# Side chains at the interface of a minibinder and a Roadblock/LC7 protein

Our target was a Roadblock/LC7 family protein from Nitrososphaerota.

Target sequence: MSKLIFEKTPNWESASKLILSFPGIRFIGVISNLGNLVVGDYKKGIVPIAKMDEYKICMEHALELFMKKDLDDSLGPLDYIVSKRKKLKIITIPTNANIVLISAESTMAIEPIIDEIIRSLKDMP

Starting binder: SDEERLQEMKDEVRDVRYQMMDLKDSGDDSDEARERWQELEDELEQGMLDYDDYREEVKRRRQQ

The two are predicted to dock like this:
């Protein structure tokens, strides 16, 4: 999926602005099922922690979602995954054809806002 | 068994992704490495499609 198609989608600009407005959110991006970052934005003023490892982060999270698919028939589709590390929290949300990856401060509580985040992404490809 | 085949297909996809990460980590930017990357991307995409197709086939058989 090309960056141009996403940028023409009205939902990306509004969804990314909404999600980045929550205190503690650092980054939002869309990655393909192959692990390629299609589009992404850091919140203004945020310095990337692991810029050199971005491709590895994308690939590993795409792999994790794929490895979990065989439970979809018994447990239902996966809504999201949260991985919490000492330096960073990463939230991974499958969309219709892609994966939304959100990074946040490790101490941020995502649970109060995750349903609103997912709703804002409903129309993403 | 169906479960064993599904697990084998997942393992193949995982192995391709790790080969891609290893290739990127090597820092090799030769024409040969770029060609290998494309081959791995094609294998990854096909492997994921094959897994999805087989999973759906298993599901259909179990609904009969």
């Amino acid at each position: 999926m090309s960056k141009l198609i996403f940028e023409k989608t009205p939902n990306w600009e509004s969804a990314s602005k909404l999600i980045l407005s929550f205190p503690g959110i650092r980054f939002i991006g869309v990655i393909s099922n192959l692990g390629n970052l299609v589009v992404g934005d850091y919140k203004k003023g945020i310095v990337p922690i692991a810029k050199m490892d971005e491709y590895k982060i994308c690939m590993e999270h795409a792999l994790e979602l794929f490895m979990k698919k065989d439970l979809d028939d018994s447990l239902g589709p996966l809504d999201y995954i949260v991985s919490k590390r000492k330096k960073l929290k990463i939230i991974t949300i499958p969309t219709n054809a892609n994966i939304v990856l959100i990074s946040a401060e490790s101490t941020m509580a995502i649970e109060p806002i995750i349903d609103e985040i997912i709703r804002s992404l409903k129309d993403m490809p | 068994s169906d479960e064993e085949r599904l697990q084998e297909m997942k393992d193949e996809v995982r192995d391709v992704r790790y080969q891609m990460m290893d290739l990127k980590d090597s820092g090799d930017d030769s024409d040969e490495a770029r060609e290998r990357w494309q081959e791995l991307e094609d294998e990854l995409e096909q492997g994921m499609l094959d897994y999805d197709d087989y999973r759906e086939e298993v599901k259909r058989r179990r609904q009969q």

Every structure and binding effect here was computed, and none was measured.

## Around the target's L34 and F66

We began with R17F, on the binder's first helix, and the change was predicted to help binding greatly. The arginine had hydrogen-bonded to the backbone of the target's N33 while lying against M59, A62 and L63. Phenylalanine gave up that bond, kept those nonpolar neighbours and reached the target's L34, which the binder's E45 now touched too. An aromatic ring probably suited this greasy patch better than a charge that prefers water. R17F was carried forward.

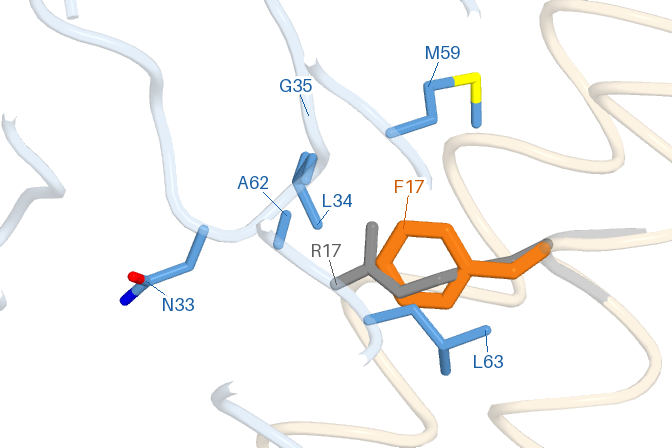
R17F, with the old side chain in gray, the new one in orange, and target residues including N33, L34, M59, A62 and L63 in blue. Only one of the repeated predictions is pictured each time, with dashes for its possible hydrogen bonds; some don't hold up in repeat predictions, and the text doesn't count them.

Once the binder acquired M48W, on its second helix, the modelled complex was less stable. Tryptophan kept methionine's contacts with the target's N33 and F66 and added K69, but the binder's F17 lost touch with the target's L34. The bulky ring may have disturbed the packing nearby, and methionine stayed.

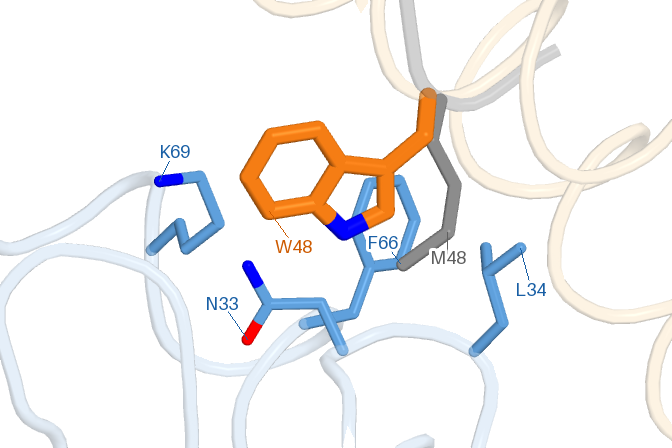
M48W beside the target's N33, L34, F66 and K69.

Under V13N+L44M, predicted affinity fell sharply, and the pair was dropped. Binder position 13, on the first helix, still met the target's F66, and position 44, on the second, still met L34. A polar amide may have been costly beside F66, or methionine may have fitted poorly, but this design could not separate the two.

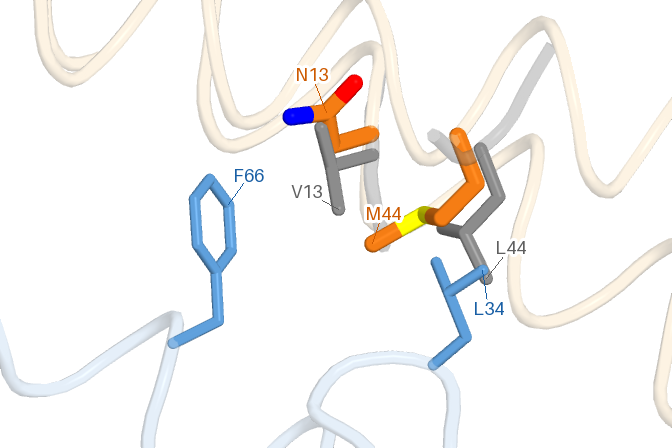
V13N+L44M with the target's L34 and F66.

The W37F+Y51L mutations, both on the second helix, were about neutral for computed affinity. The binder's W37 had no lasting partner, whereas F37 reached the target's Y55, and leucine took over tyrosine's contact with the target's F66. Contacts along the first helix shifted too, with V13 and R14 trading their partners for the target's M67. Gains and losses may have balanced, and neither mutation was kept.

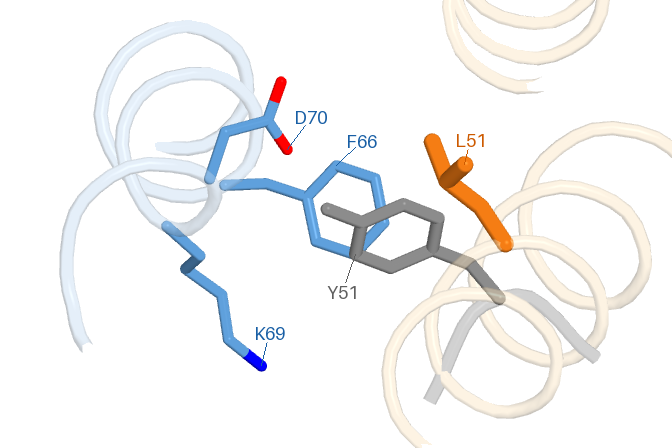
Y51L near the target's F66, K69 and D70.

When the binder took on L44A, its predicted engagement with the target was greatly enhanced. Notice that a contact faded here: leucine had rested against the target's loop residue L34, and alanine only grazed it. Elsewhere, the binder's R14, K24 and M48 picked up the target's M67, M52 and L34, respectively, while F17 lost A62 and Y18 lost L63. Perhaps removing bulk beside the loop let both helices settle more comfortably. L44A joined R17F in the best design so far.

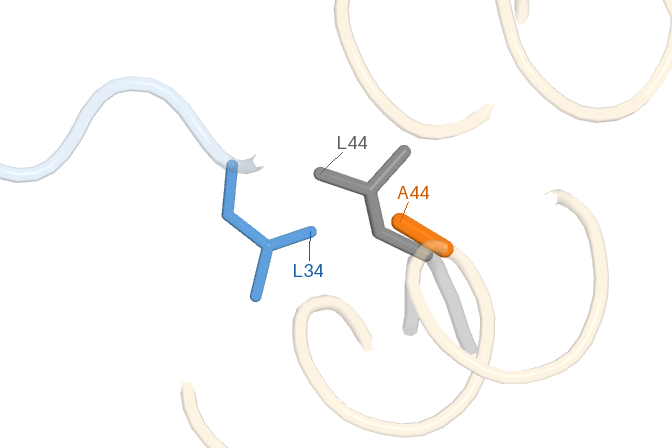
L44A opposite the target's L34.

## Beside the target's Y55, K56 and M59

The M21F change, on the first helix, was predicted to hurt binding. Methionine had lain against the target's M59, and phenylalanine touched both M59 and E60. Meanwhile M59 gained a contact with the binder's W37 and lost the one with F17. The new ring may have competed with F17 for room, and it was not retained.

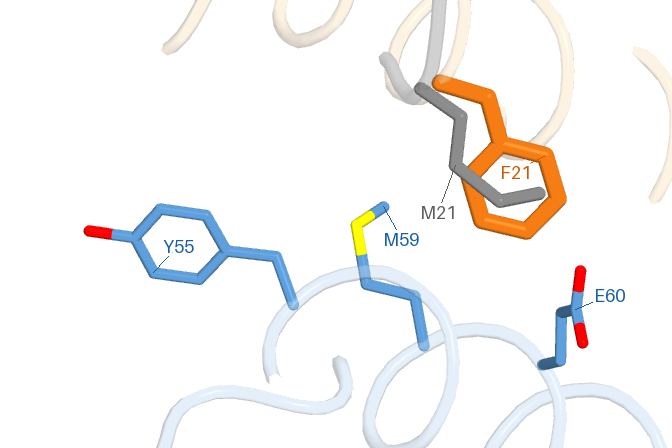
M21F with the target's Y55, M59 and E60.

With D25E+W37A, the complex was computed to be more stable. Glutamate, longer than aspartate by one carbon, preserved the salt bridge from the first helix to the target's K56. Alanine gave up the contact that W37 had by then formed with the target's Y55. The binder's Y18 also regained the target's L63, and its E41 reached L34. Either extra reach or reduced crowding could have helped, so neither mutation earned the credit alone. Both entered the best design so far.

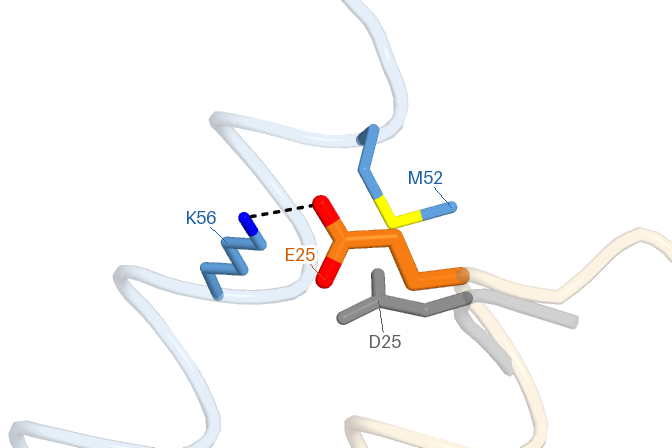
D25E near the target's M52 and K56.

## The surface around the target's F66, K69 and D70

Under M48N+Y51K, modelled affinity moved steeply downward. Asparagine kept the target's F66 but lost N33, while lysine stayed against F66 and replaced tyrosine's hydrogen bond to the target's D70 with a salt bridge. The binder's R55 also paired with D70, but its K10 lost contact with F66 and a hydrogen bond to the target's M67 backbone. New charge pairs apparently could not repay those losses, whichever mutation caused them, and both were discarded.

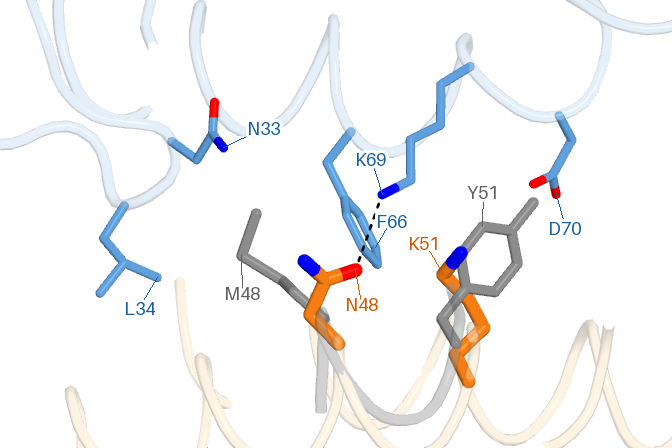
M48N+Y51K among the target's N33, L34, F66, K69 and D70.

The V13F mutation reduced predicted affinity for the target. Valine had touched only the target's F66, whereas phenylalanine spread to L34 and L63 as well. Yet the binder's K10 lost its own contact with F66, suggesting that the ring crowded a neighbour. Touching more of the target was no guarantee of a better design, and valine remained.

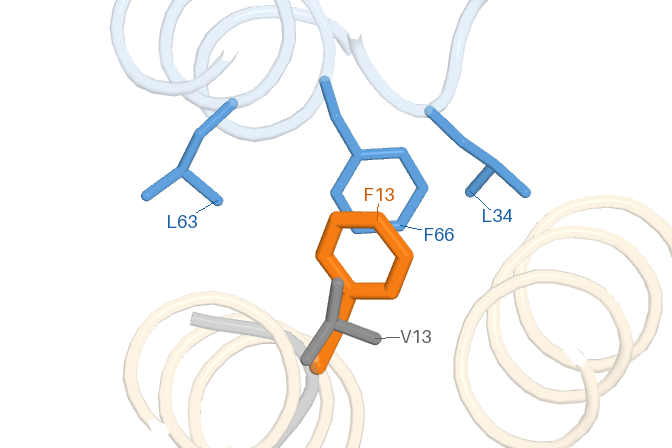
V13F with the target's L34, L63 and F66.

When the binder took on D52Y, on the second helix, its expected engagement was essentially preserved. A salt bridge to the target's K69 gave way to a ring lying against K69 and F66, and the binder's R55 no longer sat near the like charge of K69. It looked like an even trade, and aspartate stayed.

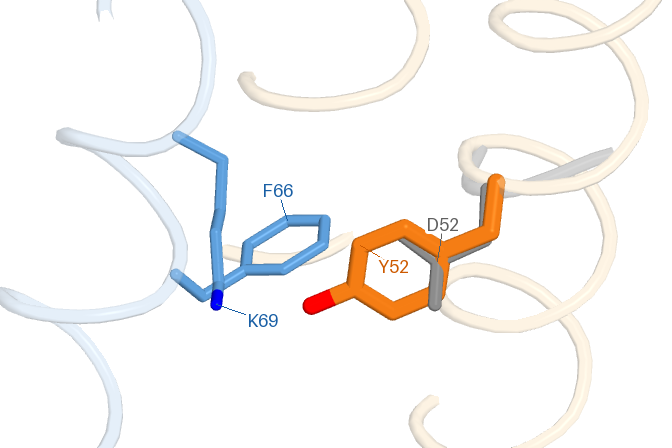
D52Y beside the target's F66 and K69.

The M48L change was roughly neutral for predicted binding. Leucine held methionine's contacts with the target's N33 and F66 and added L34. A nonpolar side chain of similar size seemed to do the same job, so the best design so far stood.

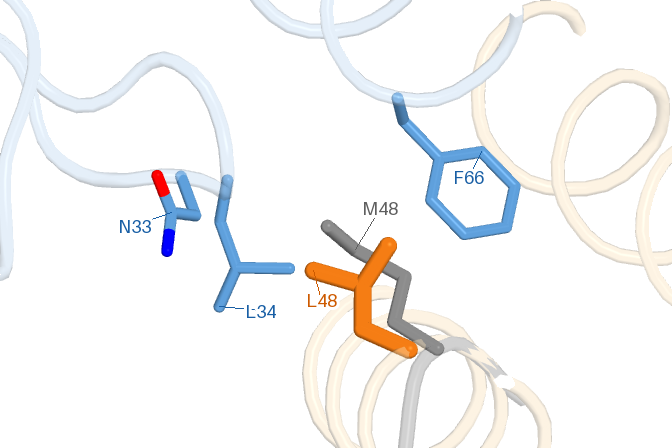
M48L with the target's N33, L34 and F66.

## Along the binder's first helix

After the binder acquired K10R+Y18M, the modelled complex was about as stable as before. Arginine retained lysine's contacts with the target's F66, M67 and D70, salt bridge included, but lost the hydrogen bond to the M67 backbone. Methionine let go of the target's L63, which tyrosine had touched. Neither lost interaction appeared essential, and the pair was not adopted.

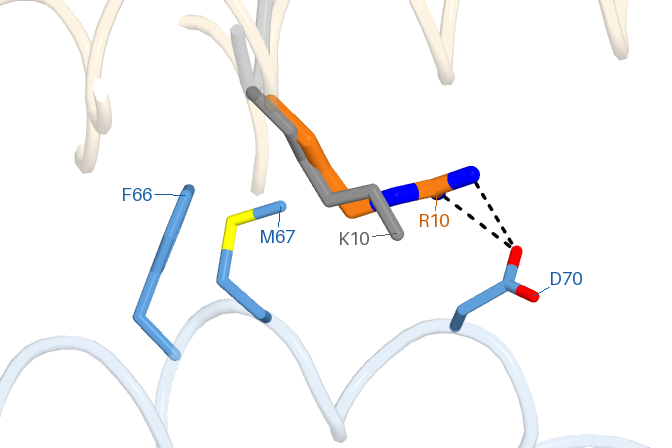
K10R, from K10R+Y18M, with the target's F66, M67 and D70.

Under K10R alone, predicted affinity hardly moved. Again the backbone hydrogen bond went and the salt bridge to the target's D70 survived. We could infer that a long, positively charged side chain of either kind was enough here. Lysine stayed in place.

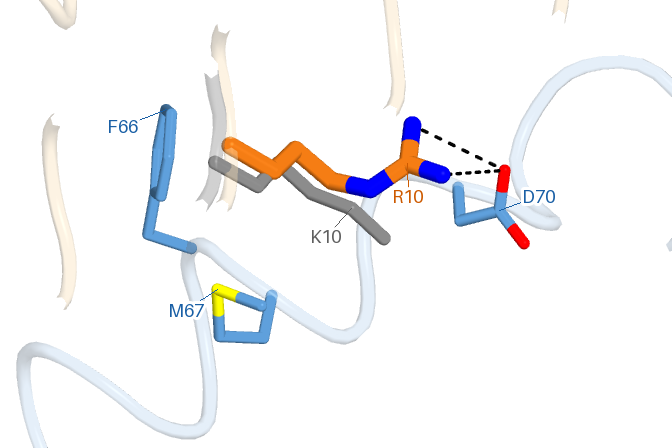
K10R facing the target's F66, M67 and D70.

The D11I+M21F mutations lowered computed affinity and were set aside. The binder's D11 had only brushed the target's M67, and isoleucine found no consistent partner. At position 21, phenylalanine kept the target's Y55 and M59 but exchanged E60 for K56, and the binder's E25 lost its salt bridge to K56. Since M21F had also fared worse alone, it was the likelier cause, though D11I could have contributed.

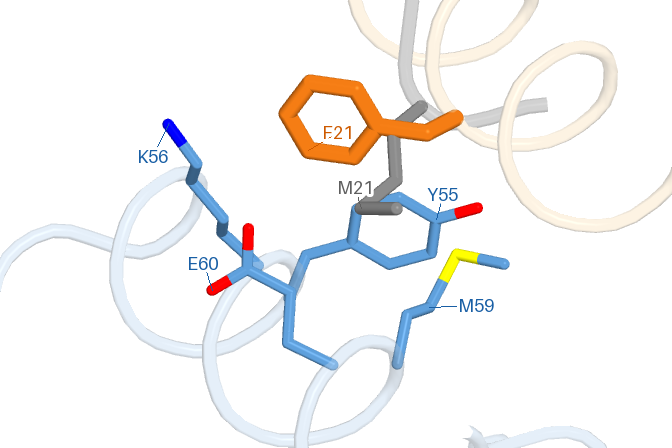
M21F among the target's Y55, K56, M59 and E60.

With R14K, the binder's engagement was predicted to hold about steady. Lysine lay against the target's L63, as arginine had, and also reached M67. Both side chains have a long hydrocarbon stem, which probably served equally well against these nonpolar residues. Arginine was retained.

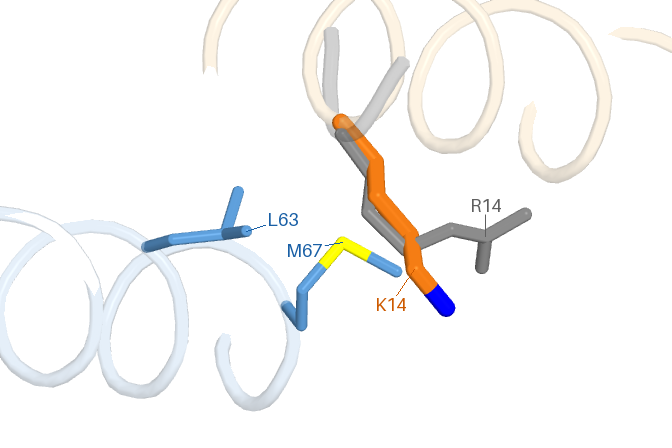
R14K beside the target's L63 and M67.

## Between the target's N33 loop and its F66 helix

The K10H+M48F change hurt binding in the predictions. Histidine still touched the target's F66, M67 and D70 but, being shorter and mostly uncharged, made neither lysine's salt bridge nor its backbone hydrogen bond. Phenylalanine added the target's L34 to the N33 and F66 contacts of methionine. The lost charge, a ring at position 48, or both could have been responsible, and neither mutation was kept.

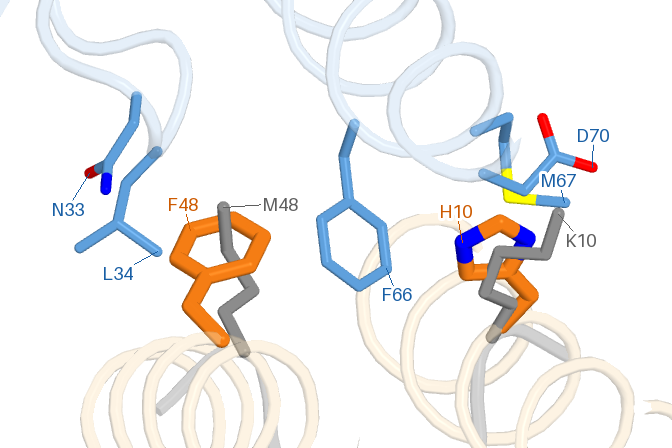
K10H+M48F with the target's N33, L34, F66, M67 and D70.

Given M48Q+E56L, the complex was expected to remain about as stable. Glutamine preserved methionine's contacts with the target's N33 and F66 and added a hydrogen bond to the N33 backbone. Position 56, on the binder's second helix, had no regular contact with the target before or after. The best design so far did not change.

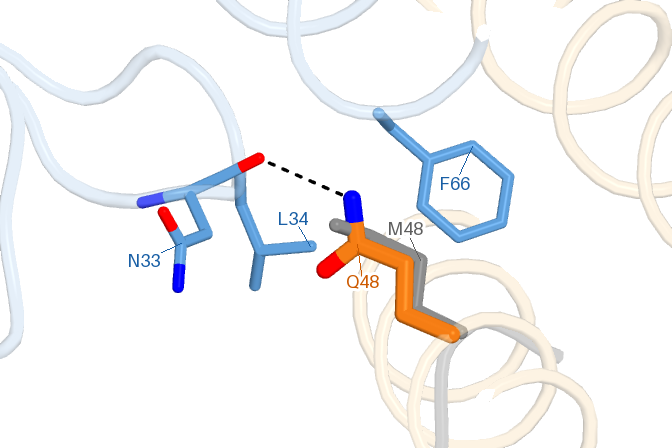
M48Q, from M48Q+E56L, near the target's N33, L34 and F66.

The M48Q mutation by itself was likewise about neutral for predicted affinity. Glutamine again touched the target's F66 and hydrogen-bonded to the N33 backbone, a bond that may just have repaid the cost of taking an amide out of water. Alongside the leucine result, this suggested that size mattered more than polarity here. Methionine remained.

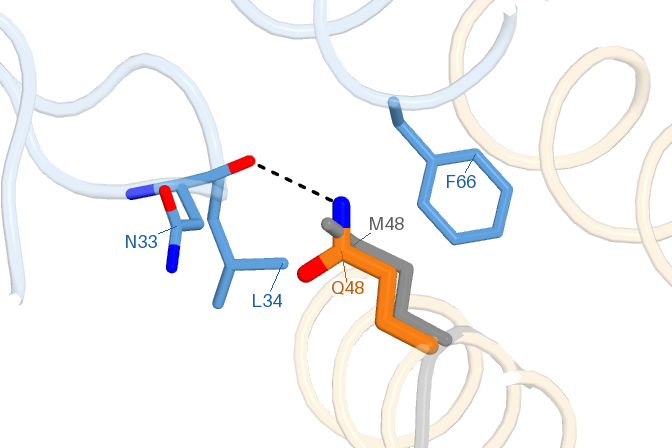
M48Q with the target's N33, L34 and F66.

## At the target's M52 and Y55

When the binder took on K24T, on the first helix, its modelled engagement stayed much the same. Lysine had stretched along the target's M52 and Y55. The shorter threonine lost M52 but stayed against Y55 and hydrogen-bonded to it, apparently a fair exchange. The mutation was not carried forward.

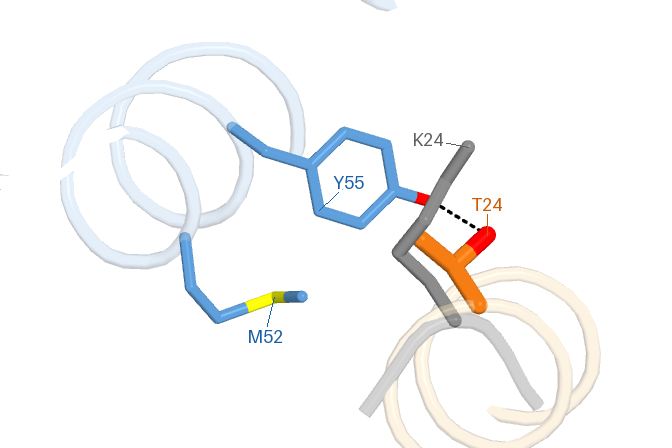
K24T beside the target's M52 and Y55.

## The whole interface

The best design overall carried R17F+D25E+W37A+L44A and was predicted to bind far better than the starting binder, with a confidently modelled interface.

Final sequence: SDEERLQEMKDEVRDVFYQMMDLKESGDDSDEARERAQELEDEAEQGMLDYDDYREEVKRRRQQ

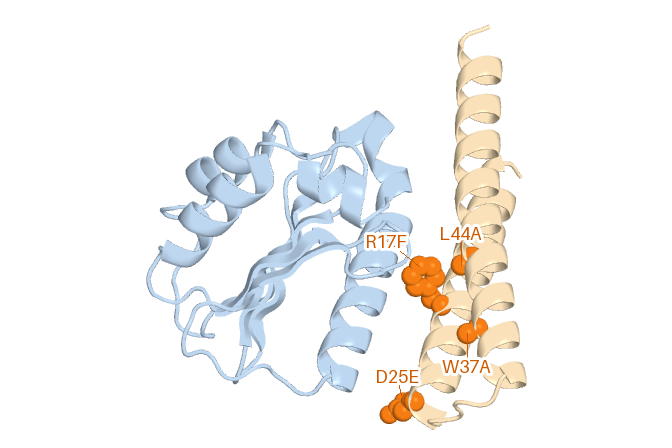
The final complex, with the target in pale blue, the binder in pale orange, and side chains that differ from the start as orange spheres.

So what did this target want? At the centre, the predictions favored phenylalanine over arginine at binder position 17, against the target's L34, M59 and L63. Around it, they favored a compact valine at 13, a flexible methionine at 21 and a small alanine at 44. Binder position 48, facing the target's N33 and F66, accepted the medium-sized methionine, leucine or glutamine.

Toward the edges, the favored design had lysine at binder position 10, paired with the target's D70, and arginine served about as well. It also had glutamate at 25 for the target's K56, together with alanine at 37, and kept tyrosine at 51 against the target's F66 and D70. Binder positions 14, 24 and 52 tolerated the alternatives tried.

The predictions argued against the aromatic rings tried at binder positions 13 and 21, and against tryptophan at 48. They also disfavored V13N+L44M, M48N+Y51K and K10H+M48F as pairs. Overall, they favored covering the target's nonpolar patch without crowding it, with complementary charges at either end.